A tryptophan at the end of a β-strand is the most distinctive residue in this site. The target is an unannotated protein from a freshwater metagenome, possibly just one domain of it, and the design is an 84-residue minibinder. All structures and binding effects here are computational predictions, not measurements.

Target sequence: MVVAGSSMEPTLSEGDRLLVRWGGAPRPGQIVVVEWMGRPGILLVKRLIRREGAGWWIEGDGESLGNDSRSFGAISPDEILGTVLFRYQRRKRSRT

Starting binder: QNPNGEKYMVIMLRYRKFKGKRAWVLAAALFDENGNLLDGKLVRVDADGSHVVPEEEPEEFSPEFEERMDRNIEAFLEKLKKQQ

Each step mutates the parent sequence, the best binder so far, and is compared with it.

## Step 1

What follows from F61L in a binder loop and M69G in its helix?

Result: Predicted binding is far weaker, and the parent sequence stays. Binder F61 lies against target L19, F86 and Y88, and M69 also touches L19. The variant has no reliable placement, but shrinking both side chains plausibly uncovers this hydrophobic patch.

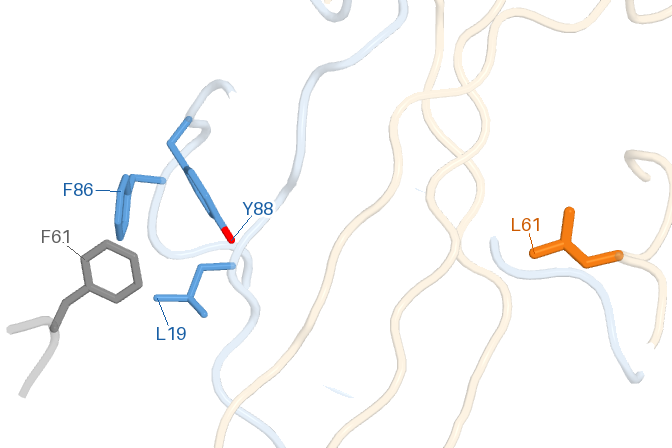
F61L, laid onto the parent's pose, near target L19, F86 and Y88, with the old side chain gray, the new orange and target residues blue. Dashes in these pictures mark polar contacts in a single prediction; the text goes by what most predictions agree on, which may be fewer bonds.

## Step 2

How do L13V in the binder's first strand, L30N in its second and E57P in a loop change things?

Result: The trio is predicted to strengthen binding and is carried forward. Binder V13 loses leucine's contact with target L18 but keeps the backbone hydrogen bonds to G15 and D16. N30 adds a hydrogen bond to target W22, and P57 rests on target F86 as glutamate did. The added bond may help, though no mutation is tested alone.

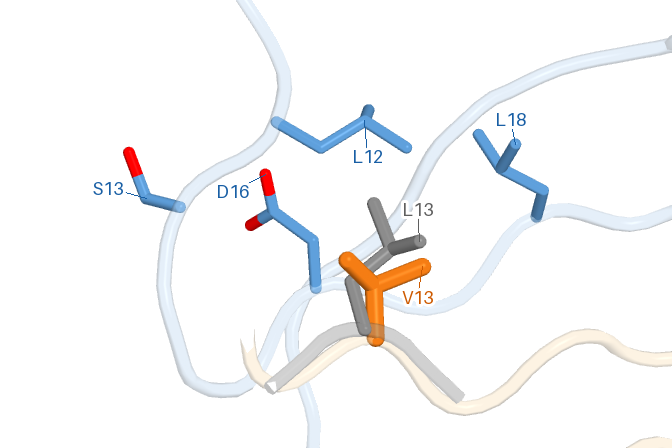
L13V beside target L12, S13, D16 and L18.

## Step 3

What comes of combining I11Q, A47E and D70Y?

Result: Computed binding drops sharply, so all three are discarded. In the parent, strand residue I11 contacts target V33, loop residue A47 meets target V45, and helix residue D70 forms a salt bridge with target R17. With no trustworthy pose, one can only suspect the polar groups near hydrophobic surfaces or the removed charge.

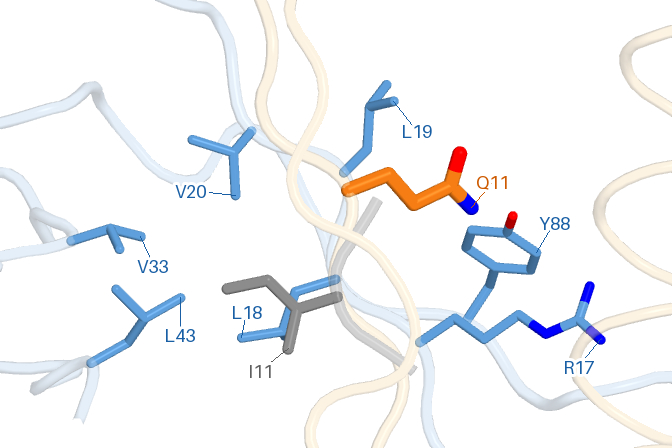
I11Q, laid onto the parent's pose, near target L18, V20, V33 and L43.

## Step 4

What do E6Y, just before the first strand, and V13D do?

Result: They are predicted to stabilize the complex, and the variant becomes the parent sequence. Binder Y6 touches target W22, as glutamate did. D13 gives up valine's contacts and backbone bonds, gaining a salt bridge to target R90 while approaching the like-charged target E14. This mixed exchange does not clearly explain the gain.

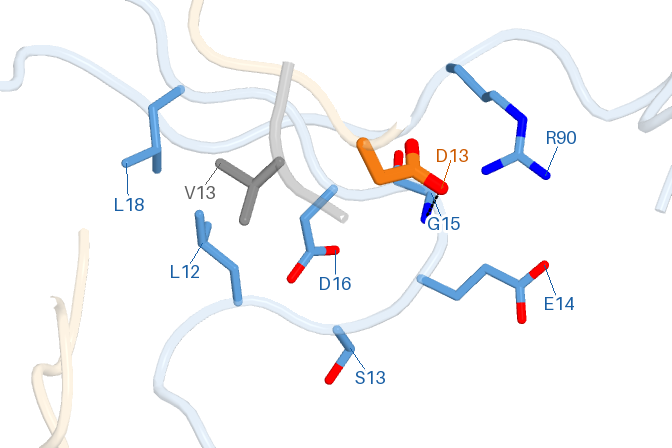
V13D among target L12, E14, D16 and R90.

## Step 5

How does the binder fare with K7A in the first strand and E66I in the helix?

Result: The pair is predicted to weaken binding greatly and is dropped. Binder A7 touches target W22 but lacks the backbone hydrogen bond K7 makes there. I66 reaches target F86 and Y88, where glutamate only grazes Y88, while binder F61 loses Y88. Looser strand pairing may outweigh the added packing.

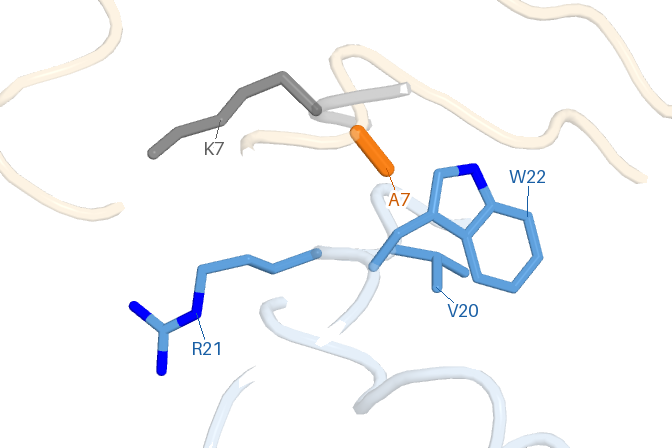
K7A next to target V20, R21 and W22.

## Step 6

What is the effect of N2P, near the binder's N-terminus, with E66M?

Result: Predicted binding is stronger, and both mutations join the parent sequence. Binder P2 settles against target W22 and G23, improving on asparagine's glancing contact, and P3 also meets W22. M66 spreads across target L19, F86 and Y88. Flexible, nonpolar methionine probably suits that patch better than glutamate, but the credit cannot be divided.

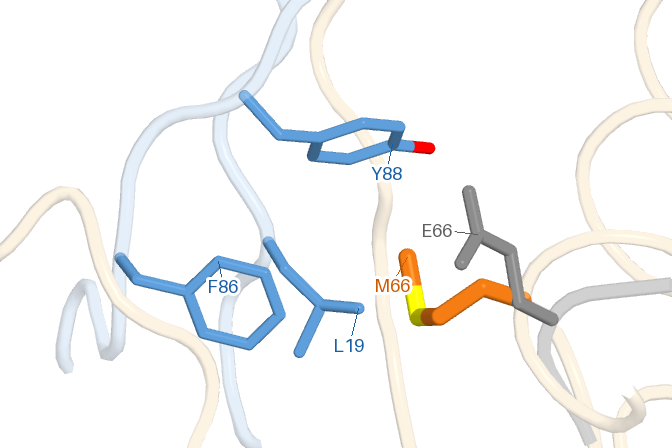
E66M with target L19, F86 and Y88.

## Step 7

Where do I11F and D70A lead?

Result: Computed binding goes down steeply, and neither is kept. Binder F11 extends beyond target V33 to L18, V20 and L43, while A70 loses the salt bridge to target R17 and hydrogen bond to Y88. The binder shifts, and its P3 and Y6 leave target W22. The ring may be too bulky, or the lost polar bonds may matter more.

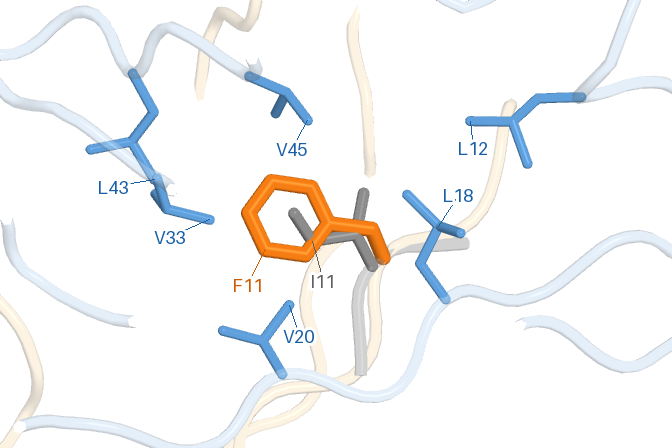
I11F among target L18, V20, V33 and L43.

## Step 8

What happens with M9Q and I11Q in the first strand, plus L77M in the helix?

Result: The set is predicted to destabilize the complex and is left behind. Binder Q9 preserves methionine's contacts with target V20 and W22. Q11 keeps its backbone bond to target L18 but loses V33, probably a poor neighbor for an amide. Position 77 goes from brushing target R17 to no stable contact.

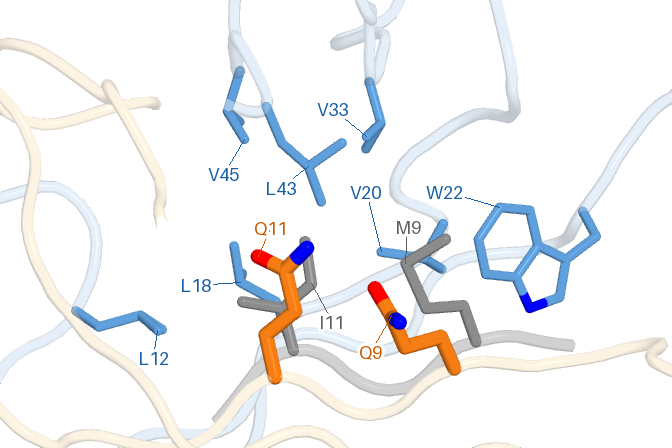
I11Q and M9Q near target L18, V20, W22 and V33.

## Step 9

How do Y15R in the first strand and the loop mutations A47L and P54K compare with the parent?

Result: Predicted binding is about the same, so the parent stands. Binder R15 newly reaches target E14, and L47 adds target L12 to T11 and V45. K54 trades a backbone bond with target R87 for bonds to D16 and Q89, but sits near R87's positive charge. Gains and losses may cancel.

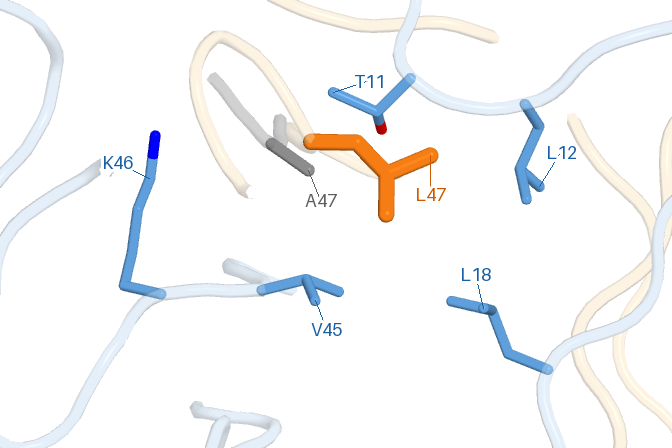
A47L beside target T11, L12 and V45.

## Step 10

What about the loop neighbors S50P and H51Y?

Result: Computed binding barely moves, and the parent is retained. Binder P50, like serine, only skims target D61. Y51 replaces histidine's faint contacts with packing against target I31 and V45 and a hydrogen bond to the V45 backbone. The contacts do not explain why this brings no gain.

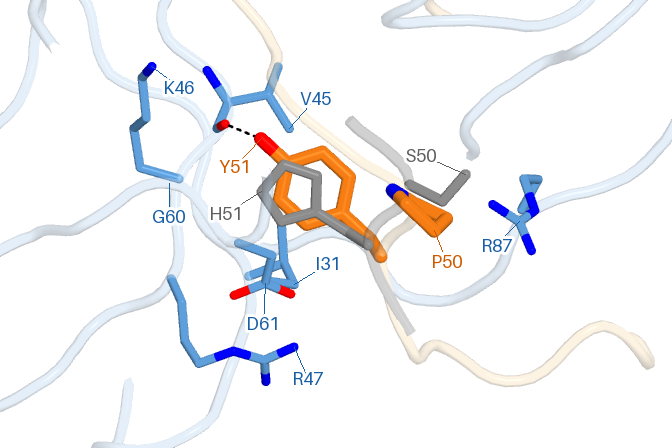
H51Y and S50P near target I31, V45 and D61.

## Step 11

What do D46V, in the binder's fourth strand, and H51K bring?

Result: The pair is predicted to leave binding largely unchanged and is not adopted. Binder V46 loses aspartate's salt bridge to target K46 and hydrogen bonds to N67 and V45, but keeps the backbone bond to L43 and adds contact with I42. K51 gains a backbone hydrogen bond to target D61, which might compensate.

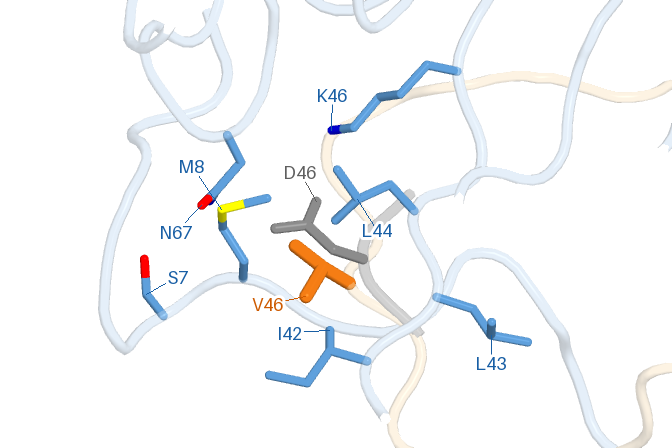
D46V with target I42, L43, L44, K46 and N67.

## Step 12

And D46V with E55T in a loop and E67T in the helix?

Result: Predicted binding stays level, as does the parent sequence. The binder gives up salt bridges to target K46, R87 and R91, respectively, while V46 holds its backbone bonds to target L43 and V45. These charge pairs seem dispensable, perhaps because water competes for them.

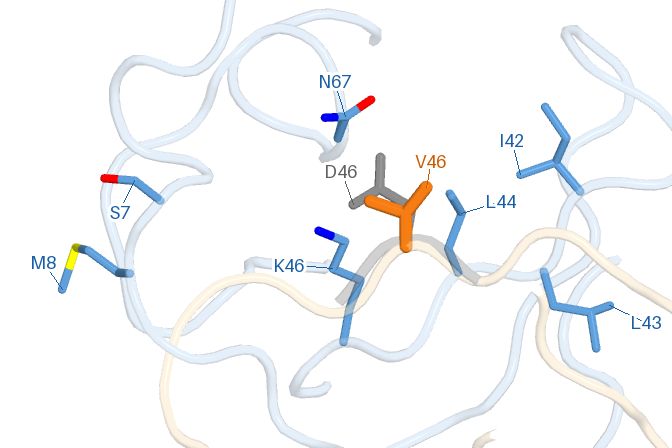
D46V alongside target L43, L44, K46 and N67.

## Step 13

What follows from M9S and V10L in the first strand, together with E55D?

Result: They are predicted to destabilize the complex severely and are set aside. Binder S9 still touches target W22 and adds a hydrogen bond, but N30 loses its hold on that ring. L10 moves from target R17 to L19 and Y88, and D55 loses the bridge to target R87. Since step 12 tolerates losing that bridge, the strand mutations are the likelier cause.

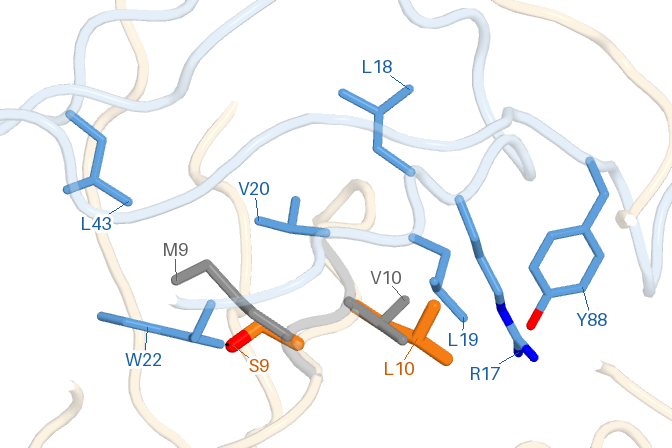
M9S and V10L near target R17, L19, W22 and Y88.

## Step 14

How does A47V fare with the helix mutations E67K and E74Y?

Result: Computed binding is much as before, and the parent remains. Binder V47 keeps target V45 but loses T11. K67 and Y74 make no lasting contact, forfeiting salt bridges to target R91 and R17. Neither bridge appears essential.

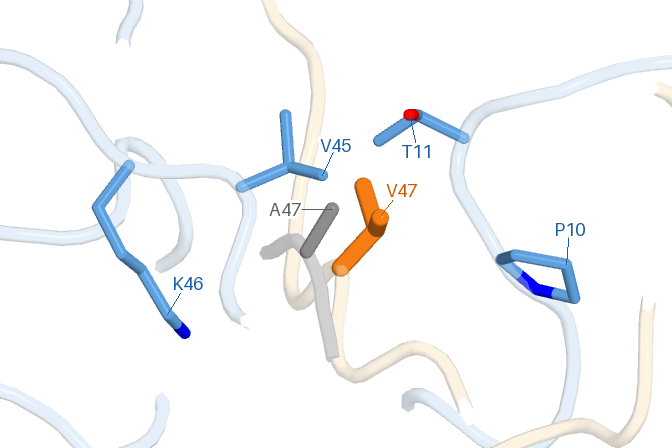
A47V near target P10, T11 and V45.

## Step 15

What does Y8D, in the first strand, do alongside F61L?

Result: Predicted binding is much weaker, so the variant is dropped. Binder Y8 covers target L19, and F61 covers L19, L85 and F86; their replacements hardly reach these residues. Binder K7 also loses its backbone bond to target W22. As in step 1, stripping the hydrophobic patch is a plausible cause, though F61L never appears alone.

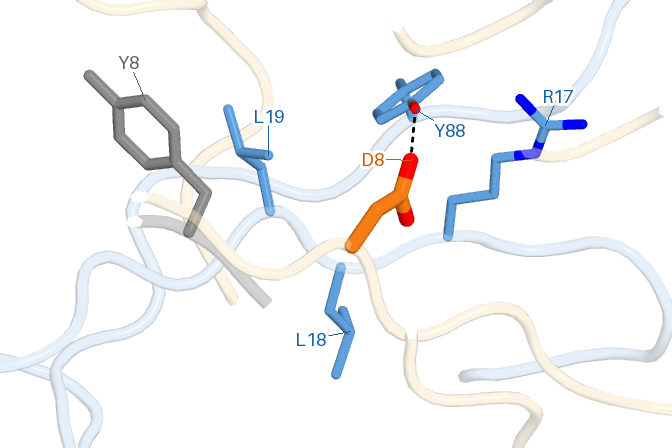
Y8D, with the old binder laid onto the new pose, near target R17, L18, L19 and Y88.

## Step 16

What comes of M12L in the first strand and L26Y in the second?

Result: Computed binding shows little change, and the parent is kept. Leucine at binder position 12 rests on target R17, which methionine only grazes, and binder Y26 exchanges target P10 for target L12. These modest rearrangements appear tolerated.

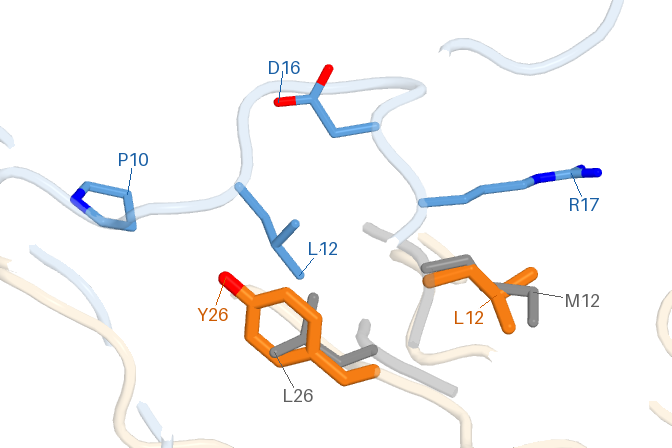
M12L and L26Y near target P10, L12, D16 and R17.

## The final design

The best design is the one from step 6, carrying N2P, E6Y, L13D, L30N, E57P and E66M. Its predicted binding is far stronger than the starting binder's, and its interface is modelled with confidence.

Final binder: QPPNGYKYMVIMDRYRKFKGKRAWVLAAANFDENGNLLDGKLVRVDADGSHVVPEEPPEEFSPEFMERMDRNIEAFLEKLKKQQ

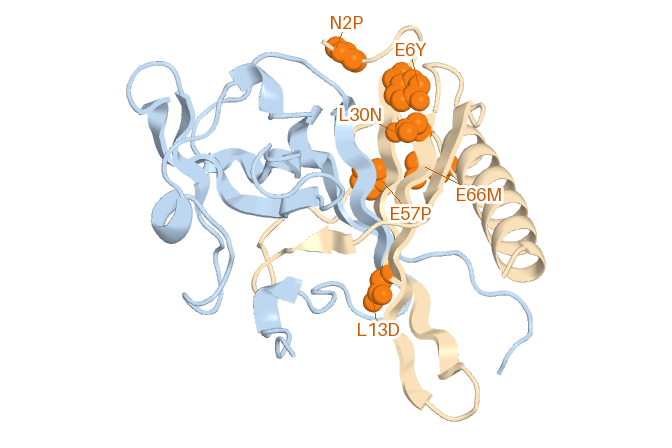
The final complex, with the target pale blue, the binder pale orange and side chains that differ from the start as orange spheres.

## What this target wants

The predictions favor backbone pairing of binder K7, M9 and I11 with target W22, V20 and L18, and of binder R44 and D46 with target L43 and V45. Around target W22, they favor rings and nonpolar side chains (binder P2, P3, Y6 and M9), with a hydrogen bond from N30. The target's L19, L85, F86 and Y88 patch suits large hydrophobic residues such as binder Y8, F61, M66 and M69.

Isoleucine is favored at binder position 11 and aspartate at 70, facing target R17 and Y88; every variant altering either is predicted to bind more weakly. Salt bridges from binder positions 46, 55, 67 and 74 seem optional, and extra loop contacts at 47 and 51 bring no predicted gain. Because mutations always come in groups, these assignments are inferences. The predictions argue most against loosening the first strand's pairing or putting small or charged residues over the hydrophobic patch.